# Designing a minibinder for flagellar FliJ

The target was the flagellar FliJ protein from Bacillaceae.

Target sequence: MAEILALSKIRNVREQEKNDAQKAYHQSTEFFEDIATKMFQLLKKKENAEKDYEDAIQQAITLDKIREQNAYIERLNKQIMDMQNAVQHARNDMELKQSLLTEAHVEMKKFDKIIEMRQEEKKAIQEKMEKSSMDEVSIQQYLSHINR

Starting binder: SEVEEVVAVVARLKREVAAAGGKGVPKFQKQAKKLLKRAMRLLENNKKGSEEERRSNKSALLHLLVDAQDILKYLREEKARQAAAAS

A model of the two together, with the target as the first chain:
Amino acid sequence: MAEILALSKIRNVREQEKNDAQKAYHQSTEFFEDIATKMFQLLKKKENAEKDYEDAIQQAITLDKIREQNAYIERLNKQIMDMQNAVQHARNDMELKQSLLTEAHVEMKKFDKIIEMRQEEKKAIQEKMEKSSMDEVSIQQYLSHINR
Amino acid sequence: SEVEEVVAVVARLKREVAAAGGKGVPKFQKQAKKLLKRAMRLLENNKKGSEEERRSNKSALLHLLVDAQDILKYLREEKARQAAAAS
């Protein structure tokens, strides 16, 4: 009885640790999706800017306009590079959080299994004791019946 | 839609890898083919799926986008290094 209660208290701590790790993983996933979406938007801006640059060259527009367009594309390239680095860090963090969640879940399940085994062992002992008592009652009833 | 746009980026990766020369290109051709196959599968699932499956598909597509962009960055950097060495 006291052993199962102590194990249950430890299991509850492990469950809280798992719940905390799960929240951290979800938050890291949302963060990754947010910055990956922002990187996608920058990639779309760059594609449009590259098309505009090619059109400007074909139309022989002024050199100043071409320089402006090229400078804009270079700024987008730098923003995309910075965002790509941030996305990599976010994905690494998310993978770490997933590994920590898996570890916390496994630890919690170890105690679930131990508690289940102790409960089944206790139940089996009680059923054996109840059967022995019932067998004694049946024998006494039988003996009482035949002595008449 | 966002799914179709991501598939287009992966398809562009495949074309750029096919046009590229140099060391490691067959490895990237294999990777680009795998990424495109996964992207097309996610597009198919997005057409058939529930709202929950579409949300899960979006996350998977963003991971594919990041993978594709990483390979494109490497190819551009390698091409620049080869051009500098040749001049």
């Amino acid at each position: 009885m006291a052993e199962i209660l102590a194990l249950s208290k430890i299991r509850n701590v492990r469950e809280q640790e798992k719940n905390d790790a799960q929240k951290a993983y979800h938050q890291s996933t949302e963060f990754f999706e947010d910055i990956a979406t922002k990187m996608f938007q920058l990639l779309k801006k760059k594609e449009n800017a590259e098309k505009d640059y090619e059109d400007a060259i074909q139309q022989a527009i002024t050199l100043d306009k071409i320089r402006e367009q090229n400078a804009y594309i270079e700024r987008l390239n730098k923003q995309i590079m910075d965002m790509q680095n941030a996305v990599q860090h976010a994905r690494n963090d998310m993978e770490l959080k997933q590994s920590l969640l898996t570890e916390a879940h496994v630890e919690m399940k170890k105690f679930d299994k131990i508690i289940e085994m102790r409960q089944e062992e206790k139940k089996a002992i009680q059923e054996k004791m109840e059967k022995s008592s019932m067998d004694e009652v049946s024998i006494q009833q039988y003996l009482s019946h035949i002595n008449r | 839609s966002e799914v179709e746009e991501v598939v287009a980026v992966v398809a562009r990766l495949k074309r750029e890898v096919a046009a590229a020369g140099g060391k490691g290109v067959p490895k990237f051709q294999k990777q680009a083919k795998k990424l495109l196959k996964r992207a097309m599968r996610l597009l198919e699932n997005n057409k058939k799926g529930s709202e929950e499956e579409r949300r899960s598909n979006k996350s998977a597509l963003l991971h594919l986008l990041v993978d594709a962009q990483d390979i494109l960055k490497y190819l551009r950097e390698e091409k620049a290094r080869q051009a500098a060495a040749a001049s």

All structures and binding outcomes described here were computed predictions, not measurements.

1. E16R likely made the binder neither tighter nor looser than the starting design, which remained the baseline. On the binder's first helix, E16 had no lasting contact with the target. Arginine formed a salt bridge with target E50 but also approached the positive target K46, so attraction and repulsion may have cancelled.

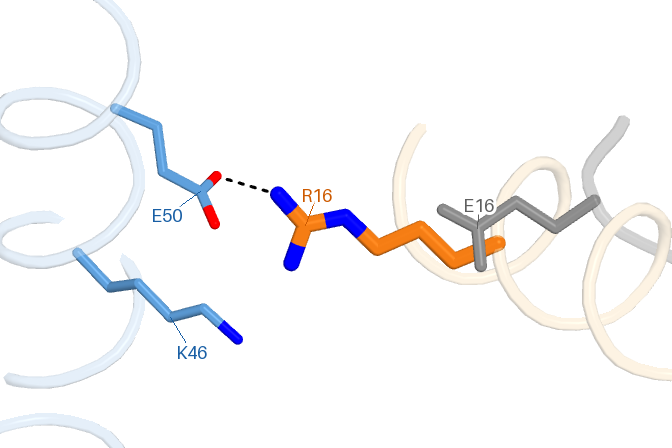
E16R beside target K46 and E50, with the old side chain in gray, the new one in orange and target residues in blue. These views use one predicted model apiece and draw its polar contacts as dashes; only those that persist from model to model count as bonds in the text.

2. In this binder, L62H sharply reduced predicted binding. The leucine, on the third helix, had rested against target E33 and A36, and with histidine the binder could not be placed reliably. A polar ring was probably a poor partner for alanine's small, nonpolar surface.

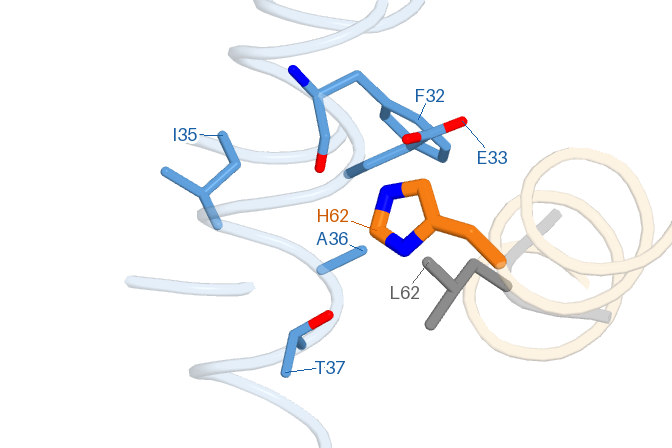
L62H laid onto the earlier design's pose, near target F32, E33, A36 and T37.

3. The predicted affinity of K58N+K73Y came out far behind the baseline. Asparagine gave up a faint contact with target T37, while tyrosine only grazed target Q84, where lysine had fitted closely. Binder L65 also lost target M39, and binder Q69 lost its packing against Q84. The rigid ring may have unsettled this patch, though neither substitution was tested alone.

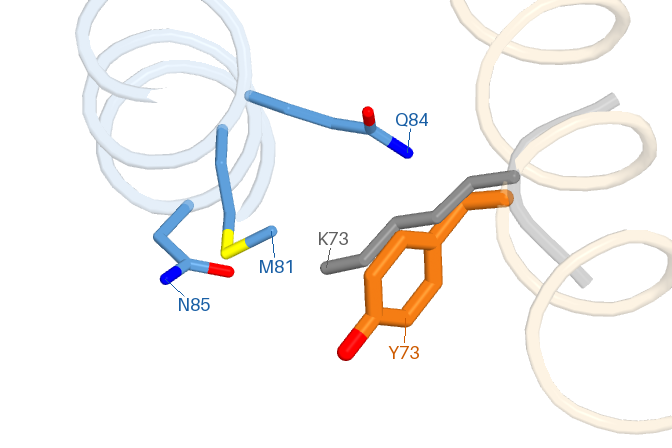
K73Y with target M81, Q84 and N85.

4. S59K+V66S likely made the binder much looser than the baseline, and no dependable bound structure emerged. Binder S59 had hydrogen-bonded to target E33, while V66 had nestled among target F32, V87 and R91. Either a long lysine in place of that short hydrogen bond donor or a polar serine in the greasy patch could have been responsible.

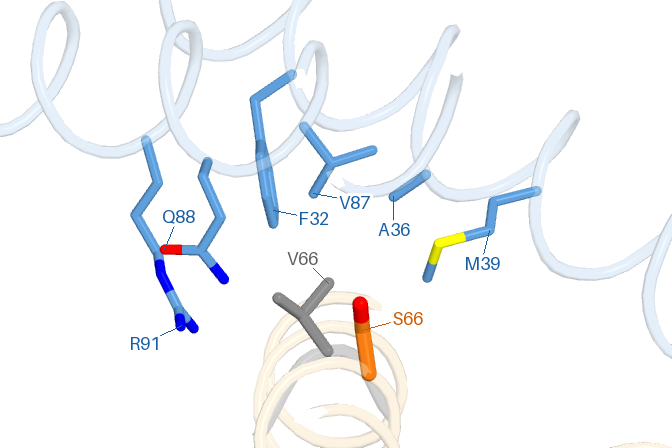
V66S laid onto the earlier design's pose, among target residues including F32, V87 and R91.

5. V66E+K73S greatly reduced modelled binding, leaving the binder's position uncertain. Burying glutamate beside target F32 and V87 would probably be costly, even with the positive R91 nearby. Serine also shortened the side chain that had lain against target Q84, so the two effects could not be separated.

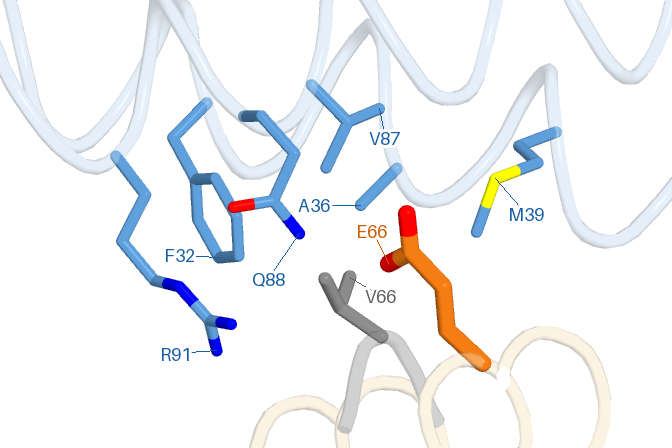
V66E overlaid on the earlier design's pose, near target F32, V87 and R91.

6. The computed affinity of E5H+L62F came out behind the baseline. Histidine kept contact with target F40 and K44 but lost the salt bridge to K44. Phenylalanine reached target F32 and T37 as well as E33 and A36, while neighboring binder H63 lost target M94. The missing charge, the extra bulk or both may have outweighed the wider contact.

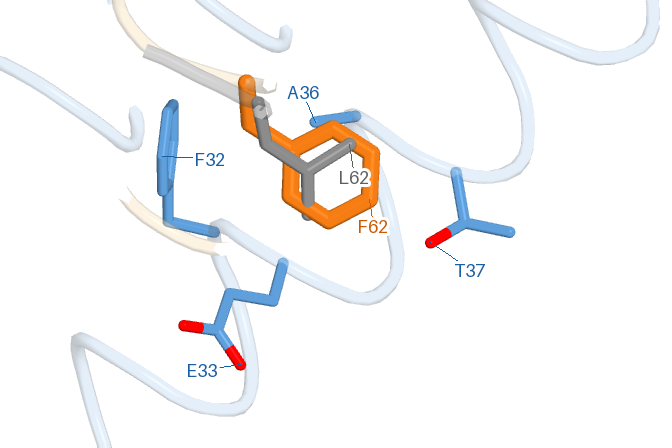
L62F with target F32, E33, A36 and T37.

7. L65I+Q69M likely made the binder tighter, and this variant became the baseline. Methionine preserved glutamine's contacts with target M39, L43 and Q84, including a backbone hydrogen bond to Q84, and plausibly suited that largely nonpolar patch better. Isoleucine kept target F40 but let go of M39 and L43, while binder V9 gained target F40, L43 and K44. The credit belonged to the pair.

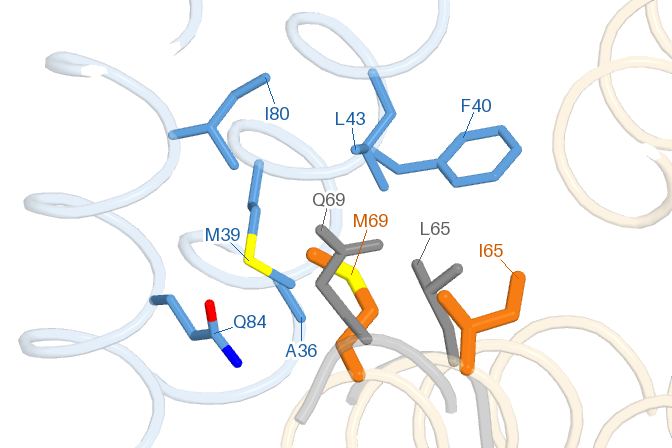
L65I+Q69M among target residues including M39, F40, L43 and Q84.

8. In this binder, S59A+D70R cut predicted binding severely, with no convincing complex. Alanine removed the hydroxyl that had bonded to target E33. Binder D70 had hydrogen-bonded to target Q88, and reversing its charge probably also created repulsion with nearby target R91.

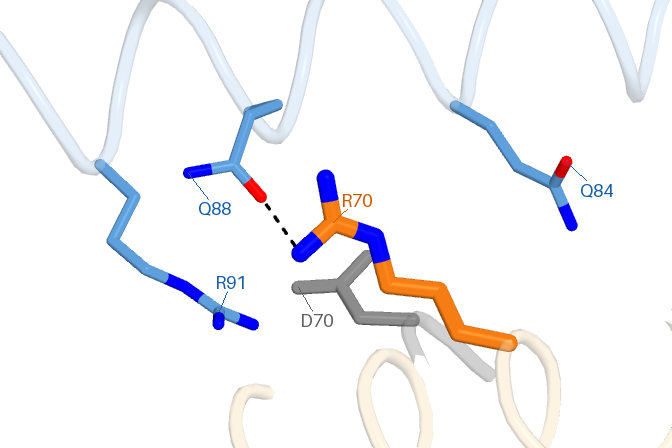
D70R with target Q84, Q88 and R91.

9. The expected affinity of E5Q came out behind the baseline. Glutamate had only brushed target K44 in that structure, whereas glutamine settled against both F40 and K44. These contacts did not explain the decline, although losing a negative charge near the lysine might.

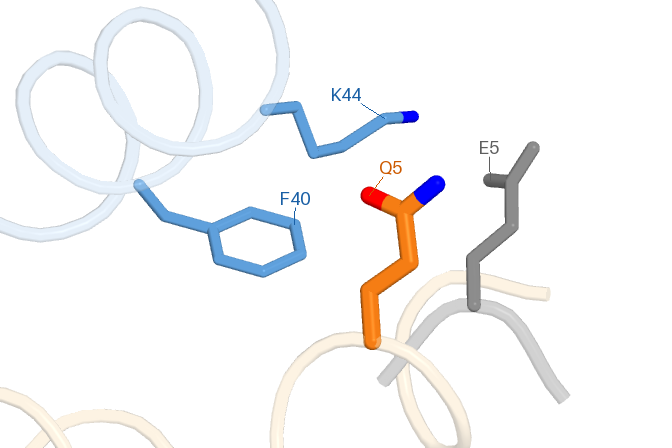
E5Q beside target F40 and K44, with the old binder laid onto the new pose.

10. V6L likely made the binder tighter and was carried into the baseline. Both side chains met target F40 from the first helix, but the longer leucine may have covered the aromatic ring more fully. Binder E5 also regained contact with F40, while V9 lost target K44.

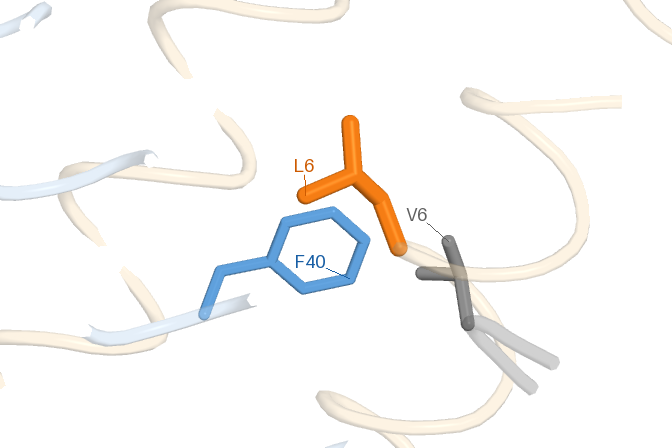
V6L next to target F40.

11. S59K+M69H strongly reduced computed binding, and no reliable binding arrangement was found. Lysine replaced the serine bonded to target E33, while histidine replaced the flexible methionine lying against target M39, L43 and Q84. A stiff, polar ring may have fitted poorly there, but the lysine could also have contributed.

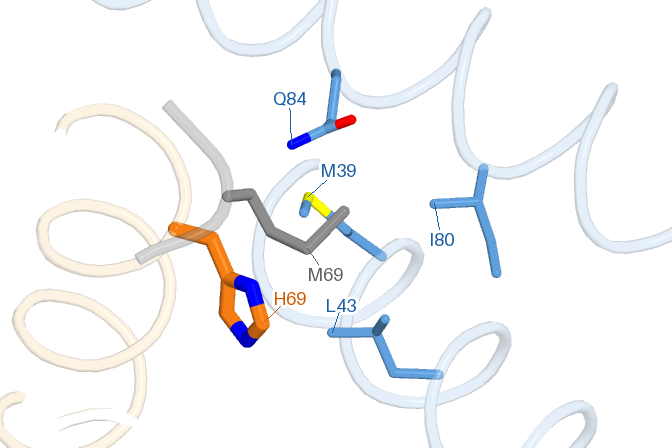
M69H with target M39, L43, I80 and Q84.

12. The predicted affinity of R12Y+K73T came out about even, so the baseline stood. Tyrosine traded a salt bridge to target E50 for a hydrogen bond and removed a positive charge near target K46. Threonine gave up hydrogen bonds to target N85 and Q88, but made one to Q84 and touched M81. Elsewhere, binder R15 gained a salt bridge to target E47 and binder E5 lost its own to target K44, so the exchanges may have balanced.

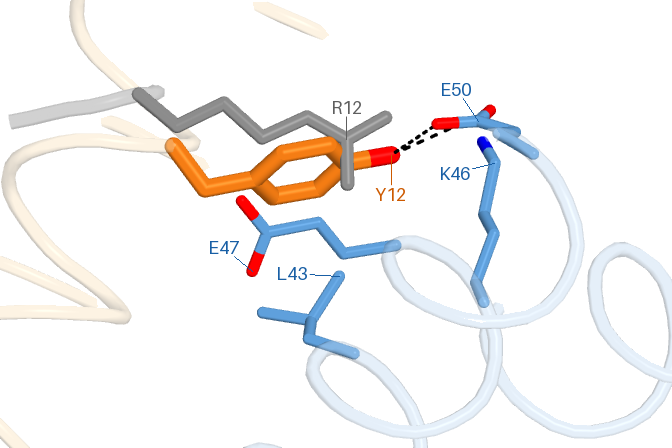
R12Y with target L43, K46, E47 and E50.

13. K48G+A68I likely made the binder tighter, and both substitutions joined the baseline. Neither position made sustained contact with the target before or after, and binder M69 lost target M39, so the contacts offered no explanation. Glycine may have relaxed the loop, or isoleucine may have improved the third helix's packing within the binder.

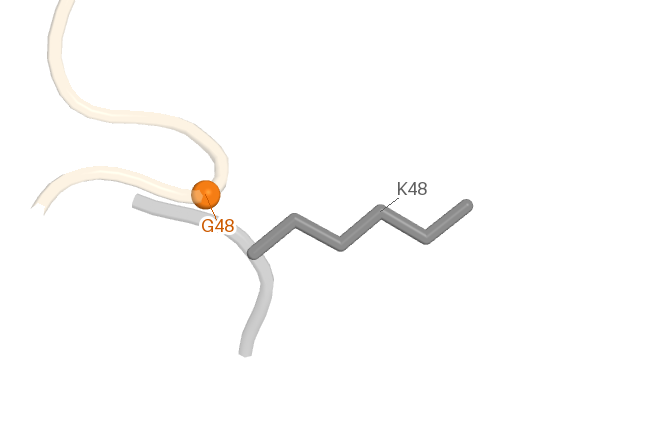
K48G, with no target residue close enough to be drawn.

14. In this binder, R55H+K58Y left predicted binding essentially unaltered and was not kept. Histidine exchanged arginine's salt bridge with target E33 for a hydrogen bond, while tyrosine turned a glancing contact with target T37 into a hydrogen bond. One interaction may have compensated for the other.

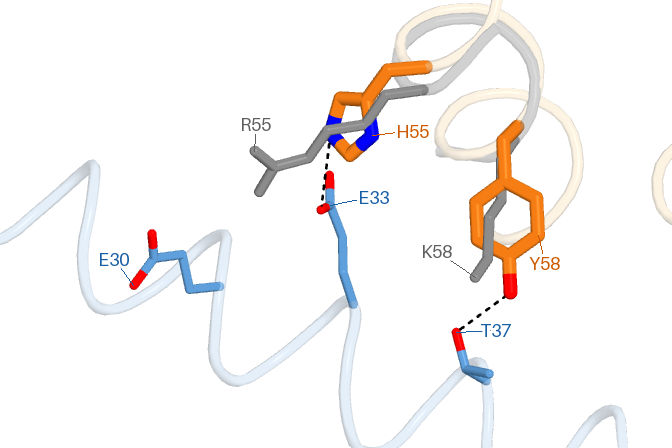
R55H+K58Y with target E30, E33 and T37.

15. The modelled affinity of R55I+D70L fell far behind the baseline, and the binder had no well-defined position. Binder R55 had formed a salt bridge with target E33, and D70 had paired with target R91 while hydrogen-bonding to Q88. Hydrocarbon side chains could supply none of these interactions, probably leaving polar target groups without partners.

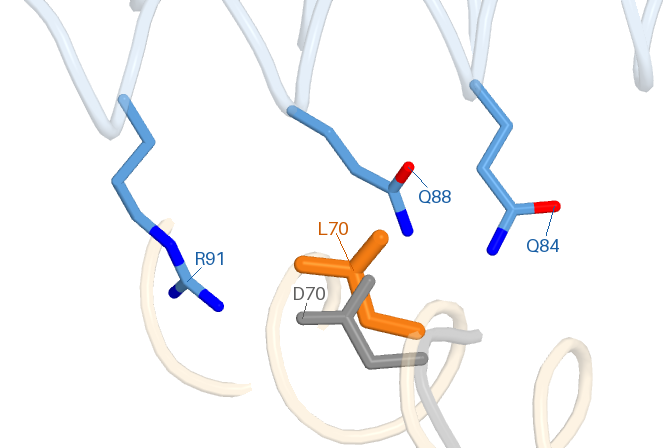
D70L laid onto the earlier design's pose, near target Q84, Q88 and R91.

16. H63N+K73H likely made the binder much looser than the baseline. Asparagine retained target F32 and the backbone hydrogen bond to R91, but lost M94 and the other bond to R91. Histidine at 73 only skimmed target Q84 and lacked lysine's hydrogen bonds to N85 and Q88. Either set of losses could have mattered.

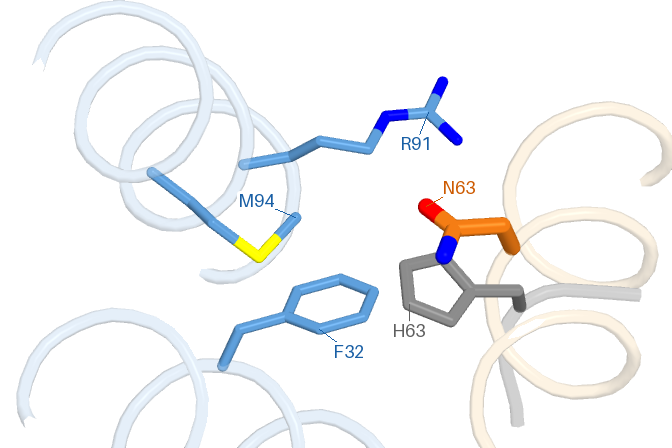
H63N with target F32, R91 and M94.

17. In this binder, M69I greatly reduced expected binding. Isoleucine still met target Q84 and gained F40, but lost L43 and the backbone hydrogen bond to Q84. Binder E5 also came away from target F40 and K44. Since both side chains are hydrophobic, shape was the likely cause, with the short, branched isoleucine lacking the reach of methionine or glutamine.

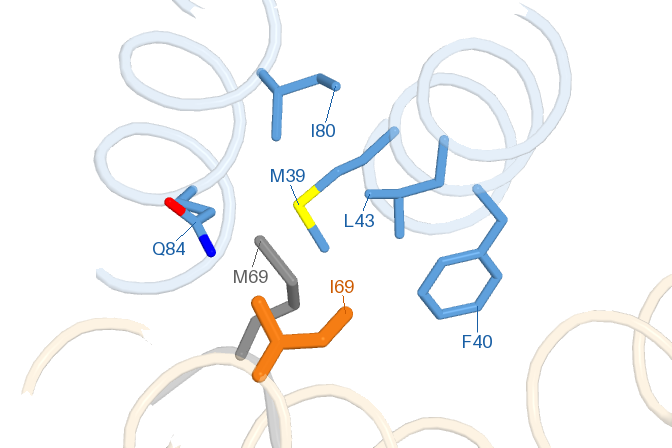
M69I among target M39, F40, L43, I80 and Q84.

18. The computed affinity of L13E+K58I came out roughly even, and the baseline stayed. Binder L13 and K58 had made only marginal contact with target L43 and T37, respectively, and their replacements made none that lasted. Binder E5 lost target F40 and K44, but the binder's own M40 picked up both, along with L43, perhaps making up the difference.

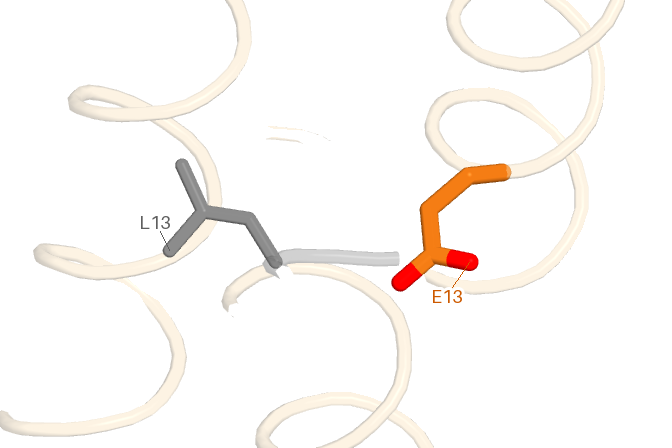
L13E with the old binder laid onto the new pose and no target residue close enough to be drawn.

The best design was variant 13, which carried V6L+K48G+L65I+A68I+Q69M and was predicted to bind far better than the start, with a confidently modelled interface.

Final binder: SEVEELVAVVARLKREVAAAGGKGVPKFQKQAKKLLKRAMRLLENNKGGSEEERRSNKSALLHLIVDIMDILKYLREEKARQAAAAS

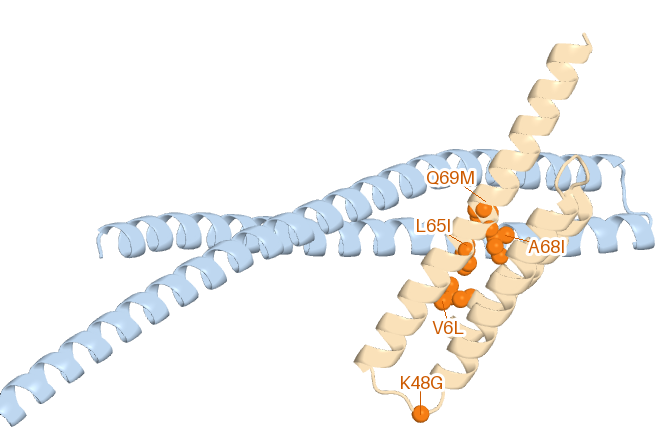
The final complex, with the target in pale blue, the binder in pale orange and side chains that differ from the start as orange spheres.

For this target, the predictions favored a nonpolar center with carefully matched shapes. On the binder's third helix, that meant leucine at 62 against target A36, valine at 66 against target F32 and V87, and a long, unbranched methionine at 69 reaching target L43 and Q84. On the first helix, L6 and V9 covered target F40, with leucine preferred over valine at 6.

Around that center, the predictions favored complementary polar groups. Binder R55 and S59 engaged target E33, binder H63, D67 and D70 surrounded target R91, and binder K73 bonded to target N85 and Q88. Binder E5 supplied a negative charge for target K44, and binder R12 a positive one for target E47 and E50. Positions 12, 13, 16 and 58 appeared more forgiving, as did 55 and 73 when the replacement still hydrogen-bonded to the target.

The clearest things to avoid were histidine at 62, isoleucine at 69 and, less severely, glutamine at 5, each tested alone. Variants that made 66 polar, replaced S59 or D70, or put a ring at 73 also fared very poorly in the predictions, though always with a second substitution present.